The target is an HTH arsR-type domain-containing protein.

Target sequence: MKENLELLKAMADETRFTILDFLLDGEKCVCEIFPYVKRTQSTVSIHLGNLEDAGVLESRRDGKKIFYRIKDKRVFDVFKALGFSKGKILKQSCCCEK

Starting antibody Fv, numbered sequentially along each chain: VH: QVQLQQSGAEVKKPGESLKISCKGSGYDFSISIIGWVRQMPGKGLEWMGIILTFTSNTRYSPSFQGQVTISADKSISTAYMQWSSLKASDTAMYYCARHGTNIYDSSTKKTSYTGIIWGQGTMVTVSS VL: DIQMTQSPSTLSASVGDRVTITCRASQSVSSLLAWYQQKPGKAPKLLIYQASKLQSGVPSRFSGSESGTEFTLTISSLQPDDFATYYCQQRGGLPFTFGQGTKLEIK

This is the structural model for those sequences.
């Protein structure tokens, strides 16, 4: 329960959720993340640090660039659970086939 | 084989609506970043926007914000571009493209780049 | 918006020539620059990503370089297949703007 709650708390922020969404297809350098997220660079860096400290992201350095990627694979499961739309769920709910 | 297959050419009148499609295959479309590019006849490439297919979060070029709607249905691996009311100035080739991304393998400590995959384009002609 | 100024607009050259095409960004793009080749009626094809990295399957006669906000695509020895239009695109800031293009024509 503690580790699961820590994951949910780490994801429960608009900025951190946006960062995680952007990282679903693979790692990004910080230089790619900043333009996508509508916050200051210092704010984004704090959020990236918080996600790394929570074990949700991990980083690597390559020259002067820092890259982040999703470490906790349960992030994909949470996004999958949240990604089903009401309309899509309603289409499937009567038969439970899809 | 990774592909993006776009819907066929369209001939429309001003004021009509249109929705064109971009279907991905050969990879996991549901966690993709799909961009859209316009090319007016005889002109250069213009970036229109992107969609993150998992959440349907979008970012638009200011030039196209409010002019088009980008959407996706990951259950059928398809992204869309939609106009509510076409103008003659919308006559162009429209491309979709999957963004390239770095894939890091922590066991080998190696990075590979997925490349950029382009659709074949959809020609849209709007004439009175 | 980051402006990409691409030059020249048209370039005439012969098979075997060395050619260069330049893009200048109005501000830093953190080396996030791509070069594309486009032939008439076809989708663009990625040649170079991250300013200087050659895409898999692209001939080694293509190369990219960066100096500050200036980016150069070089073709060391033109082949008949290389006559096309070339575009740069910056990906360092939204919107991800393209250069105006360079049409490379056979002399």
């Amino acid at each position: 329960m503690k580790e699961n709650l820590e994951l949910l708390k780490a994801m429960a922020d608009e900025t951190r959720f946006t960062i995680l969404d952007f990282l679903l297809d693979g790692e990004k350098c910080v230089c790619e993340i900043f333009p996508y997220v509508k916050r200051t660079q210092s704010t984004v860096s704090i959020h990236l640090g918080n996600l790394e400290d929570a074990g949700v992201l991990e980083s690597r350095r390559d020259g002067k660039k820092i890259f982040y990627r999703i470490k906790d694979k349960r992030v994909f499961d949470v996004f999958k659970a949240l990604g089903f739309s009401k309309g899509k769920i309603l289409k499937q709910s009567c038969c439970c086939e899809k | 084989q990774v592909q993006l297959q776009q819907s066929g050419a369209e001939v429309k009148k001003p004021g009509e609506s249109l929705k064109i499609s971009c279907k991905g295959s050969g990879y996991d479309f549901s966690i993709s970043i799909i961009g859209w590019v316009r090319q007016m006849p005889g002109k250069g490439l213009e970036w229109m926007g992107i969609i993150l297919t998992f959440t349907s979060n979008t970012r638009y070029s200011p030039s196209f914000q409010g002019q088009v709607t980008i959407s996706a249905d990951k259950s059928i691996s398809t992204a869309y571009m939609q106009w509510s009311s076409l103008k003659a100035s919308d006559t162009a080739m429209y491309y979709c493209a999957r963004h390239g991304t770095n894939i890091y393998d922590s066991s080998t400590k190696k990075t590979s780049y997925t490349g950029i995959i382009w659709g074949q384009g959809t020609m849209v002609t709007v004439s009175s | 918006d980051i402006q990409m100024t691409q030059s020249p607009s048209t370039l005439s050259a012969s098979v075997g020539d060395r050619v260069t095409i330049t893009c200048r960004a109005s501000q830093s793009v953190s080396s996030l620059l791509a070069w594309y080749q486009q032939k008439p009626g076809k989708a663009p094809k990625l040649l170079i990503y991250q300013a200087s990295k050659l895409q898999s399957g692209v001939p080694s006669r293509f190369s990219g370089s960066e100096s500050g906000t200036e980016f150069t695509l070089t073709i060391s020895s033109l082949q008949p297949d290389d006559f096309a239009t070339y575009y740069c695109q910056q990906r360092g800031g939204l919107p991800f703007t393209f250069g105006q293009g360079t049409k490379l024509e056979i002399k």

Every structure and binding outcome described here was computed, not measured.

The first variant combined heavy-chain R59I and Y104G. R59, in CDR-H2, only grazed target T18 and Y36, while Y104, in CDR-H3, rested against target R60. In the model, the pair appeared to impair binding severely, and the starting design remained the working design. No reliable pose emerged. Glycine removes a packing ring and loosens the backbone, but the loss of the arginine may also have mattered.

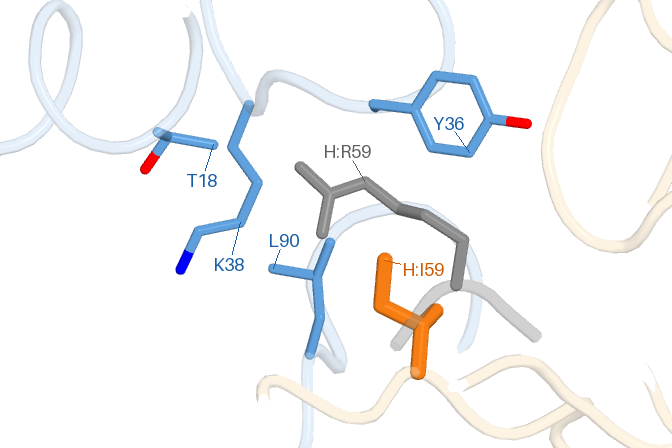
Heavy-chain R59I near target T18, Y36 and K38, with the old side chain gray, the new one orange and target residues blue. Only one of the repeated predictions is pictured each time, with dashes for its possible hydrogen bonds; only those that persist from model to model count as bonds in the text.

Heavy-chain I31Y was paired with light-chain V29I. I31, in CDR-H1, just reached target L24 and D25, and V29, in CDR-L1, had no lasting target contact. Predicted affinity improved, and both mutations entered the working design. Y31 packed against target L24 and F76, while I29 stayed out of contact. Heavy-chain F54 also gained target F84, and light-chain K53 formed a salt bridge with target D62. The larger aromatic ring probably covered the hydrophobic patch better, although an indirect contribution from I29 was possible.

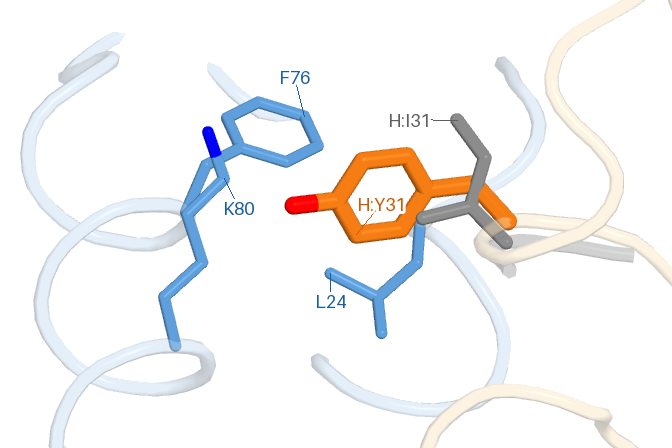
Heavy-chain I31Y with target L24, F76 and K80.

Next came heavy-chain S106G and light-chain L32N. S106, in CDR-H3, made no persistent target contact, whereas L32, in CDR-L1, lay against target C29, C31 and E32. Applied to this binder, the mutations were predicted to be highly detrimental, and neither was kept. The complex could not be placed with confidence. A polar amide may be a poor replacement for leucine against the cysteines, and glycine may have made CDR-H3 too flexible.

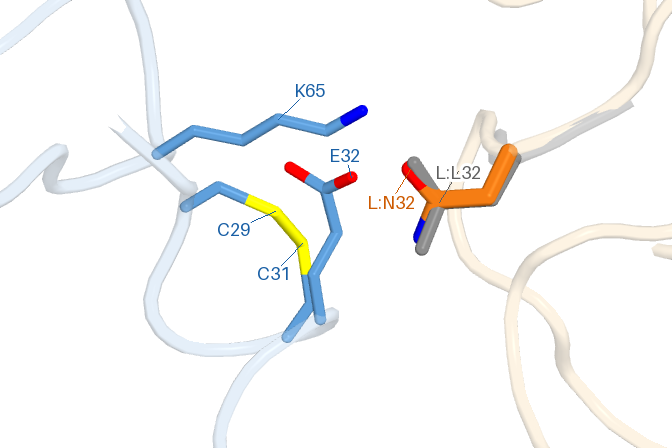
Light-chain L32N laid onto the earlier design's pose, with target C29, C31, E32 and K65.

Another variant joined heavy-chain F54E with light-chain L32I. F54, in CDR-H2, sat against target L24, F79, K80 and F84, and L32 covered the cysteine patch. The computed result suggested severely impaired binding, so the working design stood. There was no dependable pose to inspect. Burying a carboxylate among mostly hydrophobic residues would be costly, and isoleucine's branch near the backbone might not fit where leucine did.

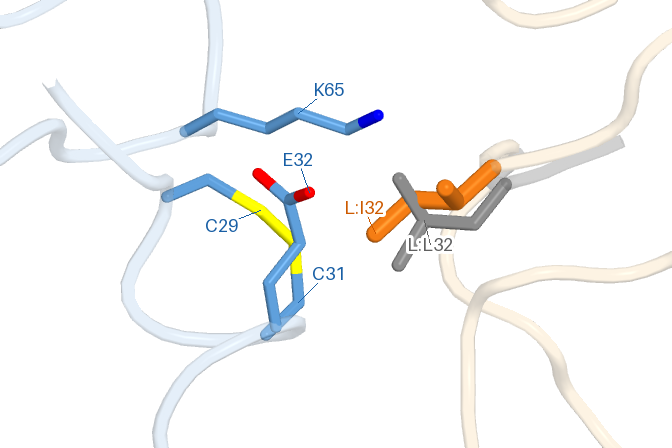
Light-chain L32I laid onto the earlier design's pose, with target C29, C31, E32 and K65.

Heavy-chain F54L and Y104M replaced the ring on the target's hydrophobic patch and the ring that now lay against target R60 and R69. Predicted affinity was badly compromised, and the variant was dropped. L54 retained only target F79 and M104 only target R69, although heavy-chain T101 picked up target G26. Hydrophobicity alone seemed insufficient. Phenylalanine offers a broad face and tyrosine can stack with arginine, but the cost of losing each could not be separated.

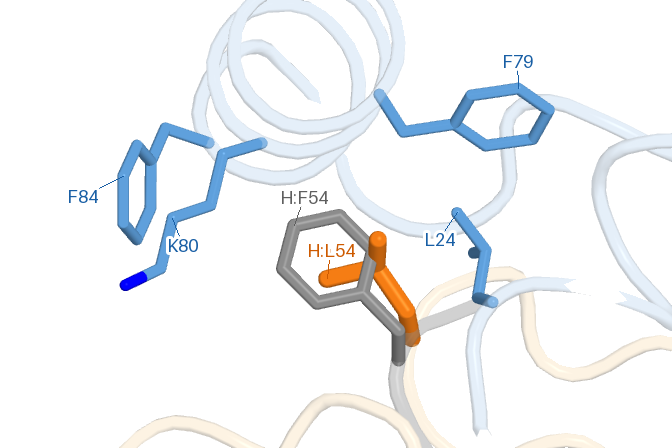
Heavy-chain F54L with target L24, F79, K80 and F84.

Heavy-chain Y31I reversed the earlier mutation at the residue touching target L24 and F76, while light-chain L32M changed the leucine on target C29, C31 and E32. Together they were predicted to be strongly detrimental to binding and were not carried forward. I31 kept L24 but lost F76, and heavy-chain F54 and T55 both lost target F84. M32 left the cysteines and lay against target E32 and K65. Weaker packing at both sites was the likely cause.

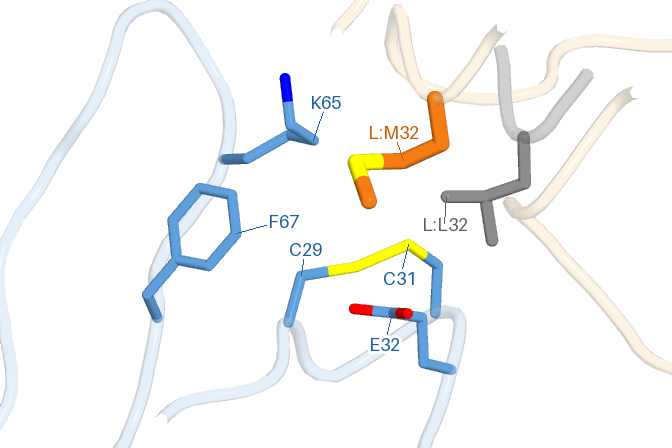
Light-chain L32M with target C29, C31, E32, K65 and F67.

Heavy-chain Y104E was tested with light-chain L94I. Y104 rested on target R60 and R69, and L94, in CDR-L3, on target Y36. The pair appeared to impair modelled binding and was set aside. I94 still packed against Y36, and E104 formed a salt bridge with R69. However, heavy-chain T101 lost target D25, and heavy-chain N102 and T111 lost their hydrogen bonds to target E27 and R60, respectively. The new charge pair probably did not repay this wider loosening of CDR-H3.

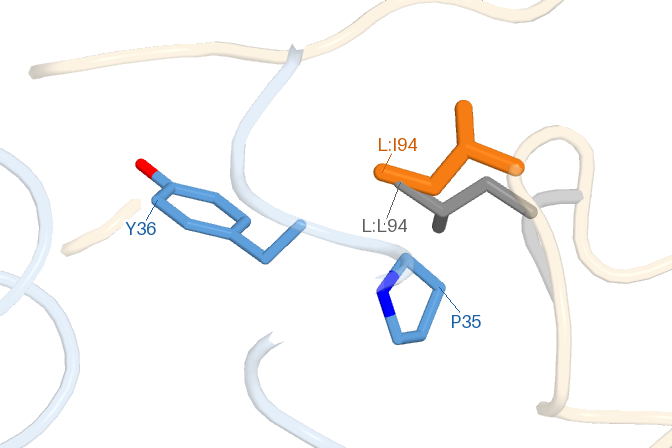
Light-chain L94I with target P35 and Y36.

Heavy-chain S32H and R59Y followed. S32, in CDR-H1, skimmed target D25. R59 now packed against target Y36 and hydrogen-bonded to its backbone, despite the like charge of target K38 nearby. Computed affinity fell sharply, leaving the working design unchanged. H32 still only skimmed D25, and Y59 packed against target F22 instead of Y36. Heavy-chain N102 gained a hydrogen bond to target E32 and light-chain F96 reached Y36, but heavy-chain L52 lost Y36, heavy-chain F54 lost target F84, and the light-chain K53 salt bridge broke. Arginine's backbone bond may have been worth more than relief from repulsion, though histidine could also have disturbed the fit.

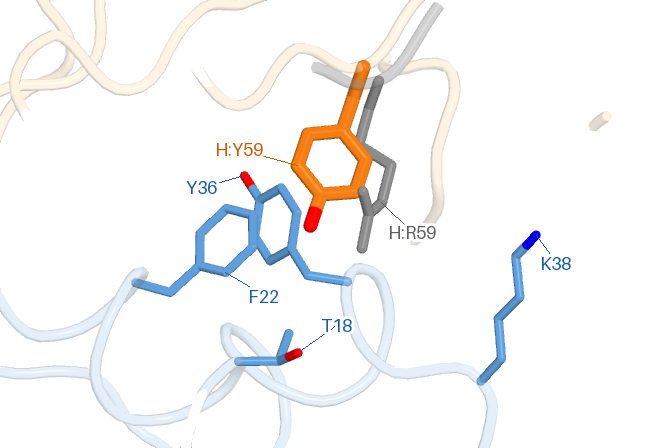
Heavy-chain R59Y with target T18, F22, Y36 and K38.

Heavy-chain S56W and light-chain S31Y enlarged two serines at the rim. S56, in CDR-H2, brushed target S85 and K86, and S31, in CDR-L1, brushed target K65. The combination was predicted to be very detrimental and was discarded. W56 made only glancing contact with target G83 and F84, while light-chain Y31 packed against target C29 and K65. The pose shifted, adding some contacts but breaking those of heavy-chain L52 with target Y36, light-chain S30 with target K65 and light-chain K53 with target D62. The added bulk probably displaced the binder from a better arrangement.

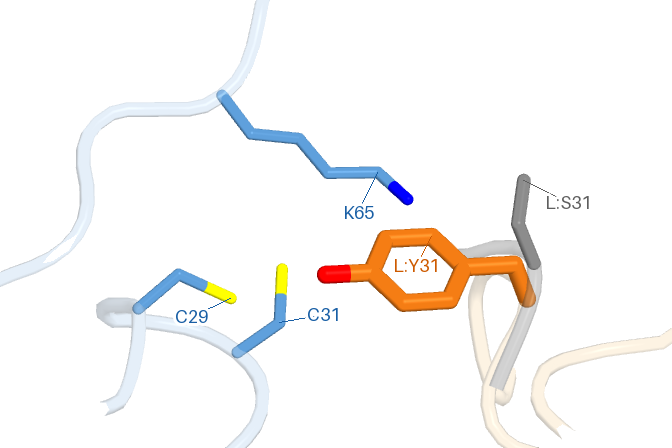
Light-chain S31Y with target C29, C31 and K65.

Heavy-chain S32N and R59W revisited the serine beside target D25 and the arginine bonded to target Y36. In the prediction, they appeared to impair binding heavily, and neither was retained. No trustworthy pose was found. Tryptophan, like isoleucine and tyrosine, lacks arginine's flexible reach and charged hydrogen-bond donors, which may explain the result. Each replacement of R59, however, came with a second mutation.

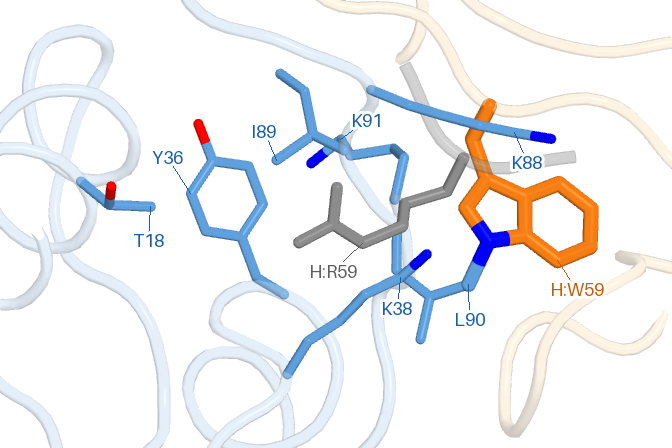
Heavy-chain R59W with target T18, Y36, K38 and K88 to K91.

Heavy-chain T111S was combined with light-chain L94I. T111, in CDR-H3, hydrogen-bonded to target R60, and L94 lay against target Y36. Predicted affinity improved, and this became the working design. S111 bonded to both target E27 and R60, while I94 preserved the Y36 contact. Removing a methyl group may have freed the hydroxyl to reach both partners. L94I's presence here also suggested that Y104E had driven the earlier decline.

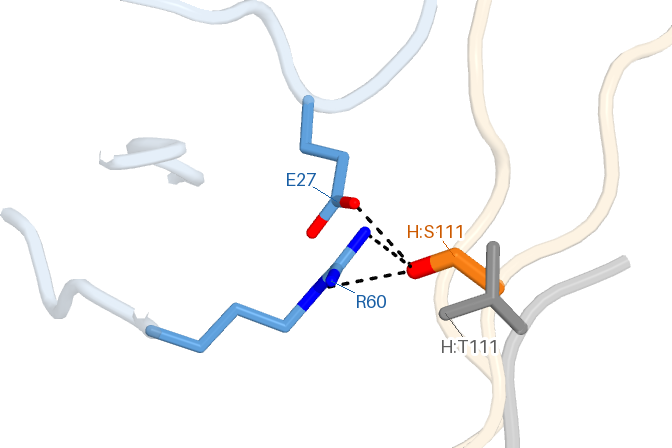
Heavy-chain T111S with target E27 and R60.

Heavy-chain I50V came with light-chain G93L. I50, in CDR-H2, packed against target Y36, and G93, in CDR-L3, lightly touched target P35. These mutations were predicted to be detrimental to binding and were left out. V50 scarcely reached Y36, and L93 only grazed target F34 and P35. Heavy-chain F54 and T55 lost target F84, and heavy-chain N57 lost its hydrogen bond to target D21. Valine was probably too short, and replacing glycine may have strained the light-chain loop.

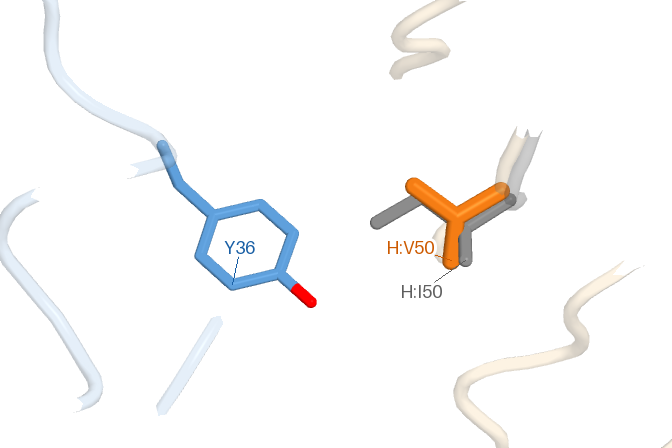
Heavy-chain I50V with target Y36.

Heavy-chain T101A changed a CDR-H3 residue resting on target D25, while light-chain I94L restored the original leucine beside target Y36. The pair appeared to have essentially no effect on predicted binding, and the working design was retained. A101 still packed against D25, suggesting that this contact did not need a hydroxyl. L94 touched target P35 and Y36 only lightly. Heavy-chain N57 moved its hydrogen bond from target D21 to Y36, and heavy-chain S111 lost its bond to target R60, so small effects may have cancelled.

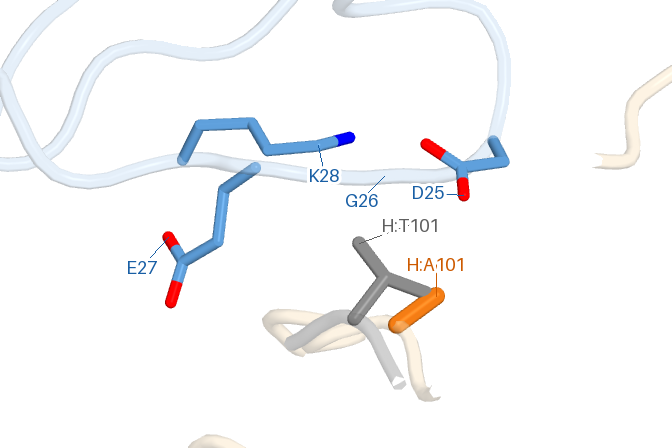
Heavy-chain T101A with target D25, G26, E27 and K28.

Heavy-chain T53V, in CDR-H2, and S112T, in CDR-H3, altered residues with no consistent target contact. Computed affinity improved, and both joined the working design. Neither new side chain engaged the target, so contacts did not explain the gain. Each was next to an interface residue in the sequence and might have steadied its loop.

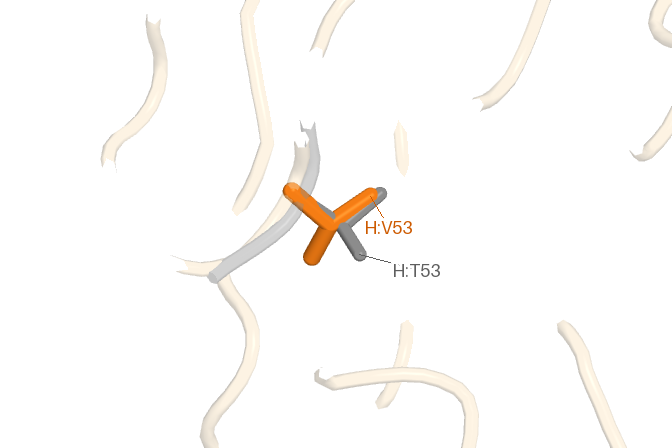
Heavy-chain T53V, with no target residue close enough to be drawn.

Heavy-chain I33F and I103L were then tried together. I33, in CDR-H1, packed against target F22 and D25, and I103, in CDR-H3, grazed target D25 and G26. They were predicted to be severely detrimental to binding and were not adopted. No credible pose resulted. Phenylalanine may have overfilled a space suited to isoleucine, although L103 could also have reshaped its loop.

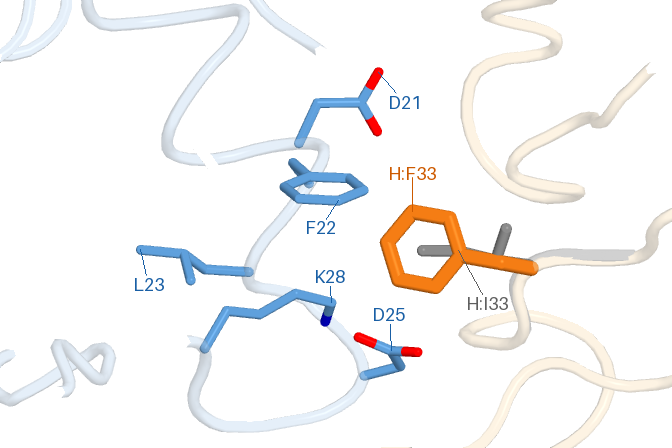
Heavy-chain I33F laid onto the earlier design's pose, with target D21, F22, L23, D25 and K28.

The best design carried heavy-chain I31Y, T53V, T111S and S112T with light-chain V29I and L94I. It had a confidently modelled interface and was predicted to bind far better than the starting design.

Final sequence: VH: QVQLQQSGAEVKKPGESLKISCKGSGYDFSYSIIGWVRQMPGKGLEWMGIILVFTSNTRYSPSFQGQVTISADKSISTAYMQWSSLKASDTAMYYCARHGTNIYDSSTKKSTYTGIIWGQGTMVTVSS VL: DIQMTQSPSTLSASVGDRVTITCRASQSISSLLAWYQQKPGKAPKLLIYQASKLQSGVPSRFSGSESGTEFTLTISSLQPDDFATYYCQQRGGIPFTFGQGTKLEIK

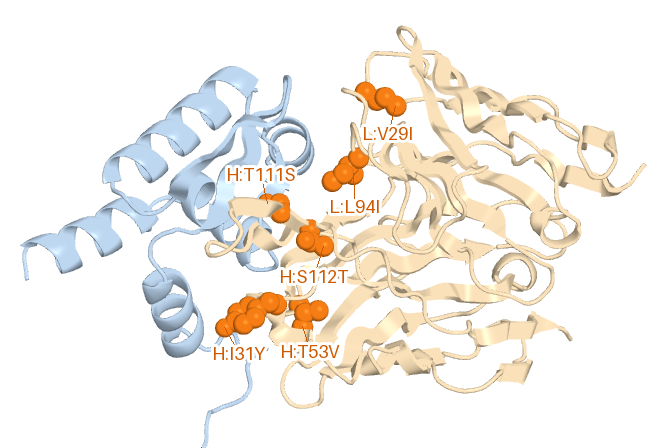
The final complex, with the target pale blue, the binder pale orange and side chains that differ from the start as orange spheres.

For this target, the predictions favor aromatic cover of the hydrophobic patch: tyrosine at heavy-chain 31 against target L24 and F76, and phenylalanine at heavy-chain 54 against target L24, F79, K80 and F84. Around target F22 and Y36, they favor the aliphatic packing of heavy-chain I33, I50 and L52 and light-chain I94, with heavy-chain R59 bonding to the Y36 backbone. Light-chain L32 suited target C31 and E32.

The polar contacts in the best model relied on heavy-chain T55 for target D21, heavy-chain N102 for the target E27 backbone, and a small hydroxyl at heavy-chain 111 for target E27 and R60. Heavy-chain Y104 supplied a ring against target R69, while light-chain S30 and K53 held target K65 and D62, respectively.

Because mutations came in pairs, individual preferences remain inferences. The predictions argue against removing the rings at heavy-chain 31, 54 and 104, replacing heavy-chain R59 or light-chain L32, resizing heavy-chain I33 or I50, or adding large aromatics at the rim. They favor a better-filled hydrophobic patch and conservative changes in and beside the contact residues.